The target is a cysteine-rich CPCC domain-containing protein from Bacteroidota, possibly just one domain of it.

Target sequence: MSNKNNKKHACPCCGYYTLNDNVGHTFQLCLVCYWEDDGIQFGDPSYEGGANRVSLIQAKENFKSFGASEREFLQYVRRPLKEEN

Starting antibody Fv, numbered sequentially along each chain: VH: QVQLLESGGKLVKPGGSLRLSCAASGFNIEKYAMIWIRQAPGKGLEWISYISPSGSSQIYADSLMGRFTISRDNAKNSLYLQMNSLRTEDTAVYYCARMATSDYDDSVNVNGIDHWGQGTLVTVSS VL: DIVMTQSPLSLPVTPGEPASISCRSSQSLVYSDGDNLLEWYLQKPGQSPQLLIYLGSNRYSGVPDRFSGSGSGTDFTLKISRVEAEDAGVYYCMQGHQYPFTFGGGTKVEIK

Backbone model:
Amino acid sequence: MSNKNNKKHACPCCGYYTLNDNVGHTFQLCLVCYWEDDGIQFGDPSYEGGANRVSLIQAKENFKSFGASEREFLQYVRRPLKEEN
Amino acid sequence: QVQLLESGGKLVKPGGSLRLSCAASGFNIEKYAMIWIRQAPGKGLEWISYISPSGSSQIYADSLMGRFTISRDNAKNSLYLQMNSLRTEDTAVYYCARMATSDYDDSVNVNGIDHWGQGTLVTVSS
Amino acid sequence: DIVMTQSPLSLPVTPGEPASISCRSSQSLVYSDGDNLLEWYLQKPGQSPQLLIYLGSNRYSGVPDRFSGSGSGTDFTLKISRVEAEDAGVYYCMQGHQYPFTFGGGTKVEIK
């Protein structure tokens, strides 16, 4: 029985459990911070201009500072769901 | 049912411009990165552009930078390709396509390009 | 850019016989988690491409088990254990390891 495989995994930007699979190259969009899981940027956290305009390093700093990977996404992000903590 | 339908392909002269459209149905485009891929007559596939789910980041094949612009309108569930300074070597069928994600409908661990449109033919000829 | 090289260019096959298609990359496609960032697509005559195999060896939903992908690093193989008429078309590999993503040149499978 393939039974618990729908566990969420932590977004590399915000740390909330918003992703359906092991991070790195899933191409999923985290709805809490609006980071897209780009394998090139995950493997090279200083890489700018991949699926995300900012690097993973910058996105983490942005999330801590104002709650999204970039300011323009503040209107789109949501608080994490209870199960995403 | 996921569907992607390209339109706007036609005959244009070299140096001309053309805008391609892609209408998506059966899913919300806003959750997905989208891409354009082209195929010259009798030739292979060439990835040409990528746009992030929000539209904030775009990536182009090196040879096309500056002439083509990818965009999306998530409210209209649509993807676009603006093509300028067209050359005869741009003659191709242009495909709109969706990047797979490990999404919420039990499609875990999928990677690659999981849905393609029917394509629209662009012919650049004098 | 990562160059993807496929062989053979053309592969005539009698129905019921096996087929094997090679794809080689100019650089390793192994990601740090051990996954190979390599996909296979089939473009049937008159149709747009469709995903067959992702991450080197995983069959996409609805793809028959006669299709299998194998290989790692720079050398990849798509096998069809018993070719059927509906398998005719052009097979492409694609790497997702670096931008720009690049395809192989294609292998045309023809049914005799």
């Amino acid at each position: 029985m393939s039974n618990k495989n729908n566990k969420k995994h932590a977004c590399p930007c915000c740390g909330y459990y918003t992703l359906n699979d092991n991070v790195g190259h899933t191409f999923q969009l985290c709805l809490v911070c609006y980071w897209e899981d780009d394998g090139i940027q995950f493997g090279d956290p200083s890489y700018e201009g991949g699926a995300n305009r900012v690097s993973l390093i910058q996105a983490k700093e942005n999330f801590k500072s104002f709650g999204a990977s970039e300011r323009e996404f503040l209107q789109y992000v949501r608080r994490p769901l209870k199960e995403e903590n | 049912q996921v569907q992607l339908l390209e339109s706007g392909g036609k005959l244009v002269k070299p140096g001309g411009s053309l805008r391609l459209s892609c209408a998506a149905s059966g899913f919300n485009i806003e959750k997905y990165a989208m891409i354009w891929i082209r195929q010259a007559p009798g030739k292979g596939l060439e990835w040409i552009s990528y746009i992030s789910p929000s539209g904030s980041s775009q990536i182009y094949a090196d040879s096309l930078m500056g002439r083509f612009t990818i965009s999306r309108d998530n409210a209209k569930n649509s993807l676009y390709l603006q093509m300028n300074s067209l050359r005869t070597e741009d003659t191709a069928v242009y495909y709109c396509a969706r990047m797979a994600t490990s999404d919420y409908d039990d499609s875990v661990n999928v990677n690659g390009i999981d849905h393609w449109g029917q394509g629209t033919l662009v012919t650049v000829s004098s | 850019d990562i160059v993807m090289t496929q062989s053979p260019l053309s592969l005539p096959v009698t129905p019921g016989e096996p087929a094997s298609i090679s794809c080689r990359s100019s650089q390793s496609l192994v990601y740090s988690d051990g996954d190979n960032l390599l996909e296979w697509y089939l473009q049937k005559p008159g149709q747009s491409p469709q995903l067959l195999i992702y991450l080197g060896s995983n069959r996409y939903s609805g793809v028959p088990d006669r299709f299998s992908g194998s290989g790692s690093g720079t050398d990849f193989t798509l096998k069809i254990s018993r070719v059927e008429a509906e398998d005719a078309g052009v097979y492409y590999c694609m790497q997702g390891h670096q931008y720009p993503f690049t395809f192989g040149g294609g292998t045309k499978v023809e049914i005799k």

All structures and binding effects here are computed predictions, not experimental findings.

The first mutant, VH Ser57→Arg, Ser102→Pro and Tyr104→Phe with VL His97→Phe, showed a large predicted loss in affinity against the starting design, which remained the baseline. VH Ser57 had hydrogen-bonded to the backbone of the target's Gly50, and VH Ser102 to its Asp21, while the other two residues had only grazed it. The mutant could not be placed reliably on the target, so its new contacts were unknown and no single replacement could be blamed.

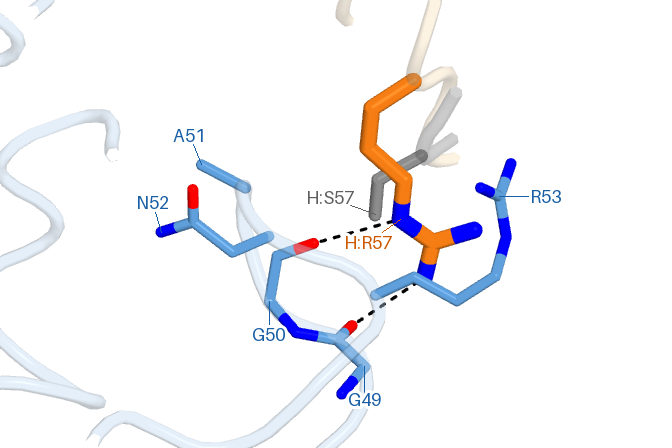
VH Ser57→Arg beside target residues Gly49 to Arg53, with the old side chain in gray, the new one in orange and the target in blue. These views use one predicted model apiece and draw its polar contacts as dashes; the description keeps to bonds found in a majority of the models.

With VH Ser107→Asn, predicted affinity stayed about where it was. This CDR-H3 serine had made no lasting contact, and asparagine only brushed the target's Ser2 and Lys4. Elsewhere, VH Ser102 lost its hydrogen bond to target Asp21 at no evident cost. The baseline was kept.

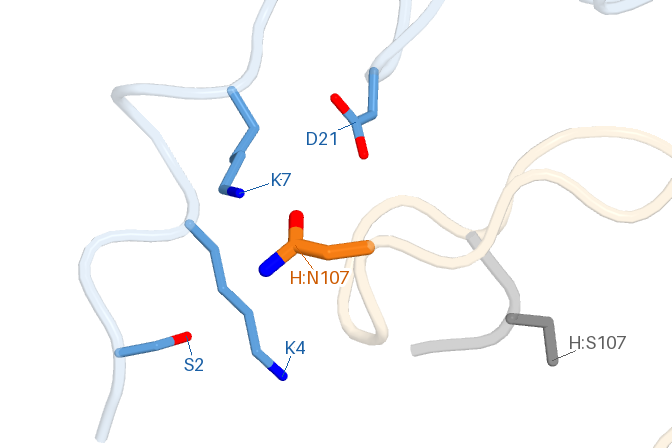
VH Ser107→Asn near target Ser2, Lys4, Lys7 and Asp21, with the old binder laid onto the new pose.

When the binder took on VH Pro53→Ile, its modelled engagement with the target was greatly enhanced. In CDR-H2, the proline had rested on the target's strand residues Leu29 and Glu36. Isoleucine kept those contacts, reached target Gln28 and formed a backbone hydrogen bond to Glu36. Proline has no backbone NH to donate, so the replacement plausibly supplied both a donor and a better nonpolar fit. VH Ser52 and Ser57 also settled against target Ala51, and VL Tyr31 against target Phe42, though the VH Ser102 bond to Asp21 was lost. This mutant became the baseline.

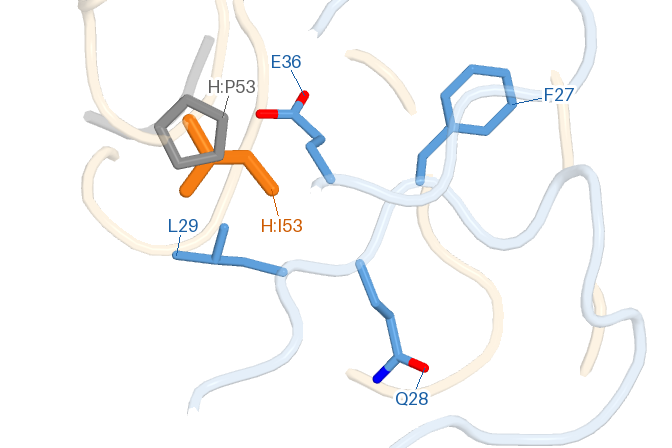
VH Pro53→Ile with target Phe27, Gln28, Leu29 and Glu36.

The mutant VH Ile53→His with Thr101→Ser brought a predicted loss in affinity and was set aside. Histidine added a side-chain hydrogen bond to target Glu36 but no longer packed against Gln28. In CDR-H3, serine hydrogen-bonded to the backbone of target Phe27 instead of Thr26 and gave up threonine's packing on Phe27. Neighbouring CDR-H2 contacts with target Tyr34 and Ala51 also disappeared. The extra bond apparently did not make up for looser packing, though either replacement could have been responsible.

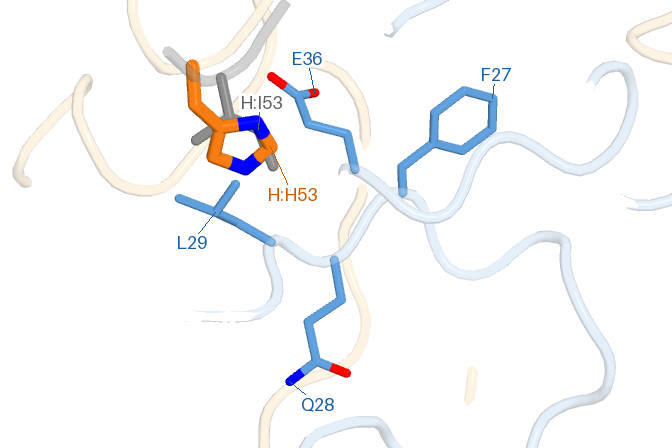
VH Ile53→His with target Phe27, Gln28, Leu29 and Glu36.

With VH Ile53→Val, computed affinity fell, and isoleucine stayed. Valine preserved the backbone bond to target Glu36 and the packing on Leu29 and Glu36, but missed Gln28. Since valine is just one carbon smaller, this suggested that isoleucine's advantage involved filling the space as well as freeing the backbone NH.

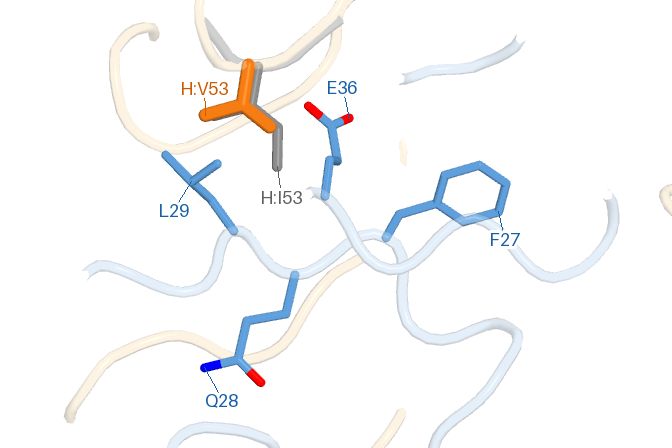
VH Ile53→Val with target Phe27, Gln28, Leu29 and Glu36.

When the baseline took on VH Ser107→Asn, now alongside VH Ile53, its predicted engagement was essentially preserved. Serine had no stable partner, and asparagine merely skimmed target Lys4, probably too lightly to matter. The replacement was not carried forward.

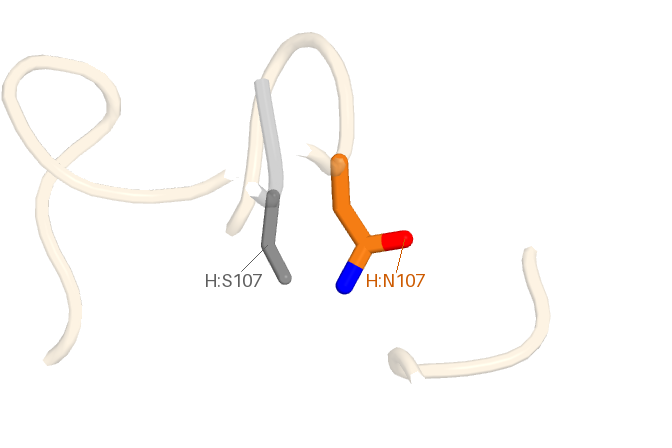
VH Ser107→Asn, with no target residue close enough to be drawn.

Combining VH Ser52→Lys with VL Leu37→Val, Gln98→Tyr and Tyr99→Asp gave a large predicted loss in affinity, leaving the baseline in place. VH Ser52 had packed on target Ala51 and VL Leu37 on His25, while VL Gln98 had hardly met Ile40. VL Tyr99, in CDR-L3, had hydrogen-bonded to target Asp38 and lain against Ile40, Tyr47 and Gly50. Aspartate there would remove the ring and put a negative charge near Asp38. That was a plausible cause, but with several replacements and no trustworthy pose, it remained a guess.

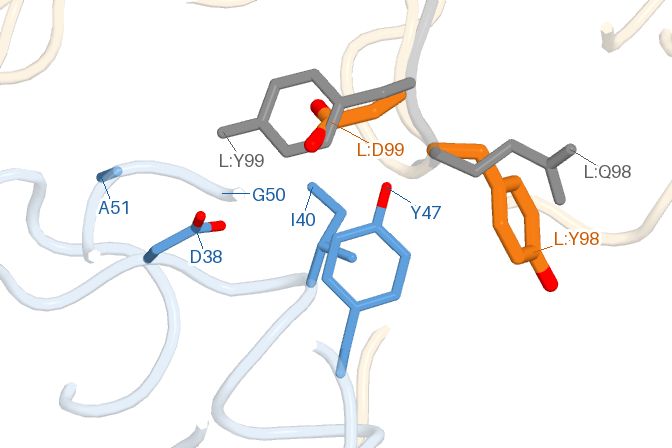
VL Tyr99→Asp and Gln98→Tyr near target Asp38, Ile40, Tyr47, Gly50 and Ala51, with the mutant laid onto the earlier design's pose.

With VH Asp103→Asn and Asn111→Tyr plus VL Tyr31→Phe and Gln98→Lys, modelled affinity held roughly level. VH Tyr111 traded a hydrogen bond to target His25 for one to Asp21 and packed on His25 and Thr26. VL Phe31 lost tyrosine's bonds to the backbone of target Gly24 and Gly39 but kept its ring contacts. The other two positions stayed peripheral, while packing elsewhere on target Gln28, Ala51 and His25 was lost. Gains and losses may have cancelled, and the baseline stood.

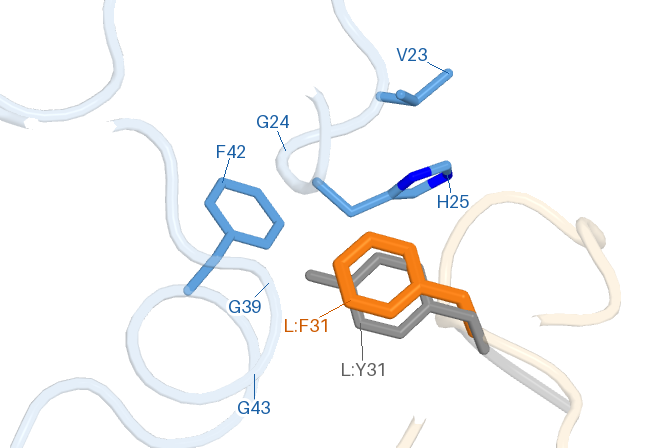
VL Tyr31→Phe with target Gly24, His25, Gly39 and Phe42.

Once the binder took on VH Ser56→Leu and Ser57→Arg, its computed engagement was severely impaired. Leucine packed on target Phe73 and Tyr76 but lost the backbone hydrogen bond to Arg53. Arginine bonded to the backbone of target Gly49 and Gly50 and lay against Arg53, bringing like charges together. VH Ser52 and Ser54 lost their packing on target Ala51 and Phe73. The bulkier pair may have crowded CDR-H2 against this target loop, and both serines were retained.

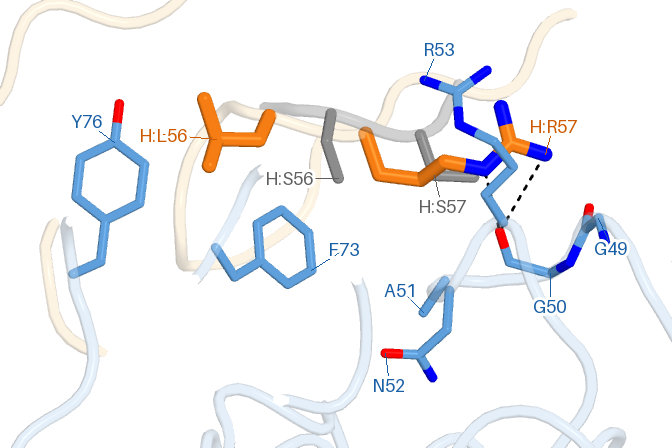
VH Ser57→Arg and Ser56→Leu with target Gly49 to Arg53, Phe73 and Tyr76.

The mutant VH Met99→Gln with Ser102→Gly showed no clear change in predicted affinity and was not adopted. Glutamine, similar in length to methionine, still packed on target Phe27. Glycine lost the backbone-to-backbone bond with target Thr26, but new packing by VH Tyr104 on Gln28 and VL Phe101 on Phe27 and Ile40 may have compensated.

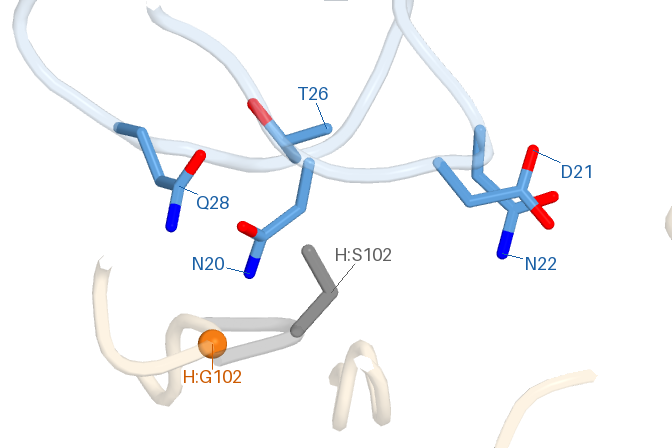
VH Ser102→Gly with target Asn20, Asp21, Thr26 and Gln28.

With VH Ser57→Thr and Ser102→Ala, predicted affinity dropped, so the baseline stayed. Threonine bonded to the backbone of target Ala51 and Arg53 instead of Gly50 and lost the contact with Asn52. Alanine kept the bond to target Thr26 and gained packing and a backbone bond to Asn20, while VL Tyr99 slipped off target Tyr47. The rearrangement around VH position 57 seemed the likelier cause, although neither replacement was tested alone.

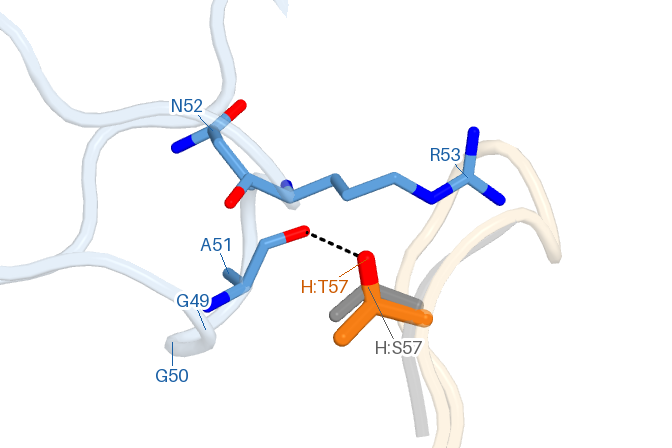
VH Ser57→Thr with target residues Gly49 to Arg53.

When the binder took on VH Ser102→Gly alone, its modelled engagement was about the same. The backbone bond to target Thr26 again vanished, and neighbouring VH Thr101 swapped its own bond to Thr26 for one to Gln28. CDR-H3 seemed able to find alternative contacts along this stretch. The baseline kept its serine.

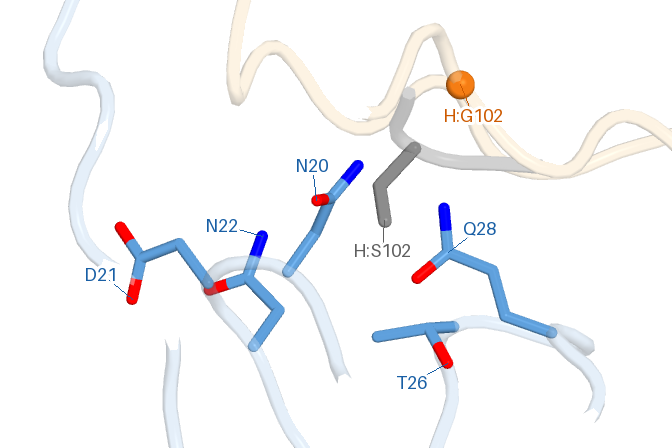
VH Ser102→Gly with target Asn20, Asp21, Thr26 and Gln28.

Pairing VH Ser107→Asn with VL Tyr31→Phe gave a predicted gain in affinity and a new baseline. VH position 107 had no steady contact before or after. In CDR-L1, phenylalanine gave up the hydroxyl's backbone bonds while still packing on target Gly24, His25, Gly39 and Phe42. Because the asparagine alone had been neutral, the result pointed to phenylalanine or to the combination. A hydroxyl can cost more to strip of water than its bonds repay, but the contacts did not explain the gain, and VL Phe31 had earlier been part of a neutral mutant.

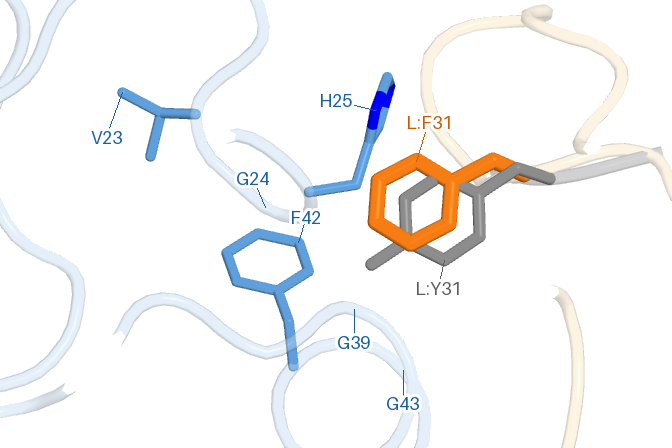
VL Tyr31→Phe with target Gly24, His25, Gly39 and Phe42.

With VL His97→Ser, computed affinity was practically unchanged. Both side chains made only glancing contact with target Ile40, so this CDR-L3 position probably contributed little. The baseline kept histidine.

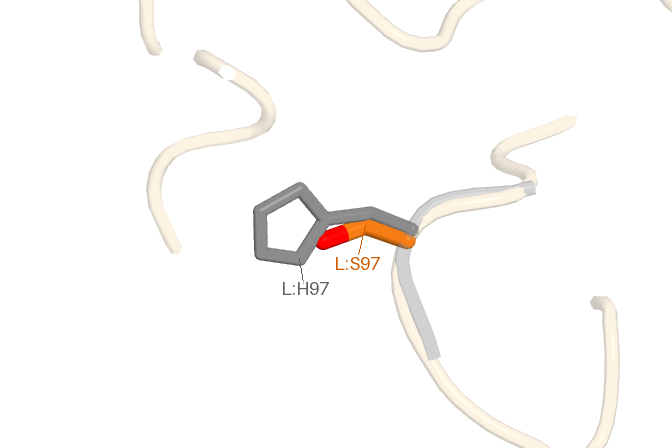
VL His97→Ser, with no target residue near enough to be drawn.

When the binder took on VH Ser54→Pro, Met99→Gln and Asn109→Ser with VL Asp35→Tyr, its predicted engagement was enhanced, making this the baseline. VH Ser54 had packed only on target Phe73, whereas proline also reached Leu29 and Tyr34, a patch suited to its nonpolar ring. VL Tyr35 exchanged aspartate's bond to target His25 for one to Asn22 and packed on both. VH Gln99 stayed on target Phe27, and VH Ser109 kept Asn22 but left Asp21. VH Thr101 and Asn111 gained packing on Phe27, and VH Ser102 took over the Gln28 contact from VH Ile53. Broader packing may explain the gain, but no replacement could be credited individually.

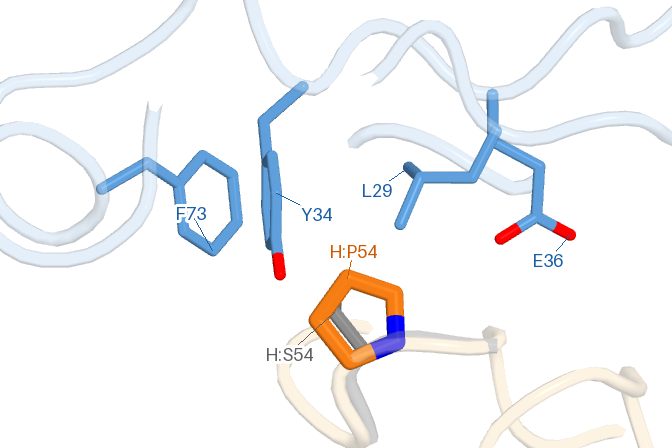
VH Ser54→Pro with target Leu29, Tyr34, Glu36 and Phe73.

That mutant was the best overall, with a confidently modelled interface and far better predicted binding than the start. It carried VH Pro53→Ile, Ser54→Pro, Met99→Gln, Ser107→Asn and Asn109→Ser, plus VL Tyr31→Phe and Asp35→Tyr.

Final sequence: VH: QVQLLESGGKLVKPGGSLRLSCAASGFNIEKYAMIWIRQAPGKGLEWISYISIPGSSQIYADSLMGRFTISRDNAKNSLYLQMNSLRTEDTAVYYCARQATSDYDDNVSVNGIDHWGQGTLVTVSS VL: DIVMTQSPLSLPVTPGEPASISCRSSQSLVFSDGYNLLEWYLQKPGQSPQLLIYLGSNRYSGVPDRFSGSGSGTDFTLKISRVEAEDAGVYYCMQGHQYPFTFGGGTKVEIK

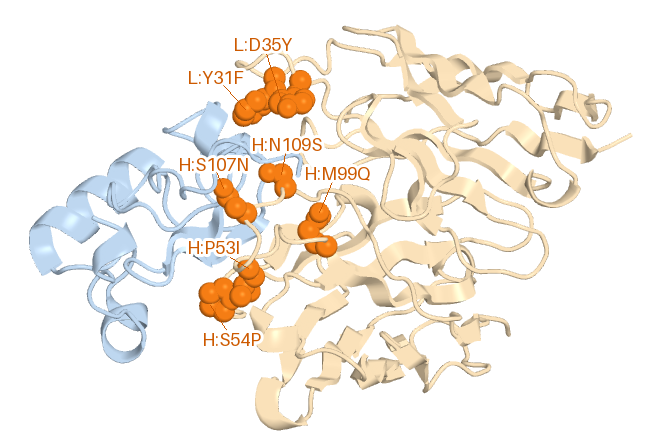
The whole final complex, with the target in pale blue, the binder in pale orange and side chains that differ from the start as orange spheres.

For this target, the predictions favored nonpolar CDR-H2 side chains over its Leu29, Tyr34 and Phe73 patch. The clearest case was isoleucine at VH 53, with a backbone bond to target Glu36, and proline at VH 54 fitted beside it. Along the target's Gly50 to Arg53 loop, they favored keeping the small serines at VH 52, 56 and 57. CDR-H3 covered target Phe27 through VH 99, 101 and 111, accepting either methionine or glutamine at 99.

On VL, the favored design used aromatic rings: Phe31 against target His25, Gly39 and Phe42, Tyr35 against Asn22 and His25, and Tyr99 against Asp38, Ile40 and Tyr47. VL 97 and VH 107 appeared tolerant.

The predictions argued against proline or valine at VH 53 and, less directly because the replacements came in groups, against histidine there, larger or positively charged residues at VH 52, 56 and 57, and aspartate at VL 99. Overall, they favored well-fitted packing more consistently than added hydrogen bonds.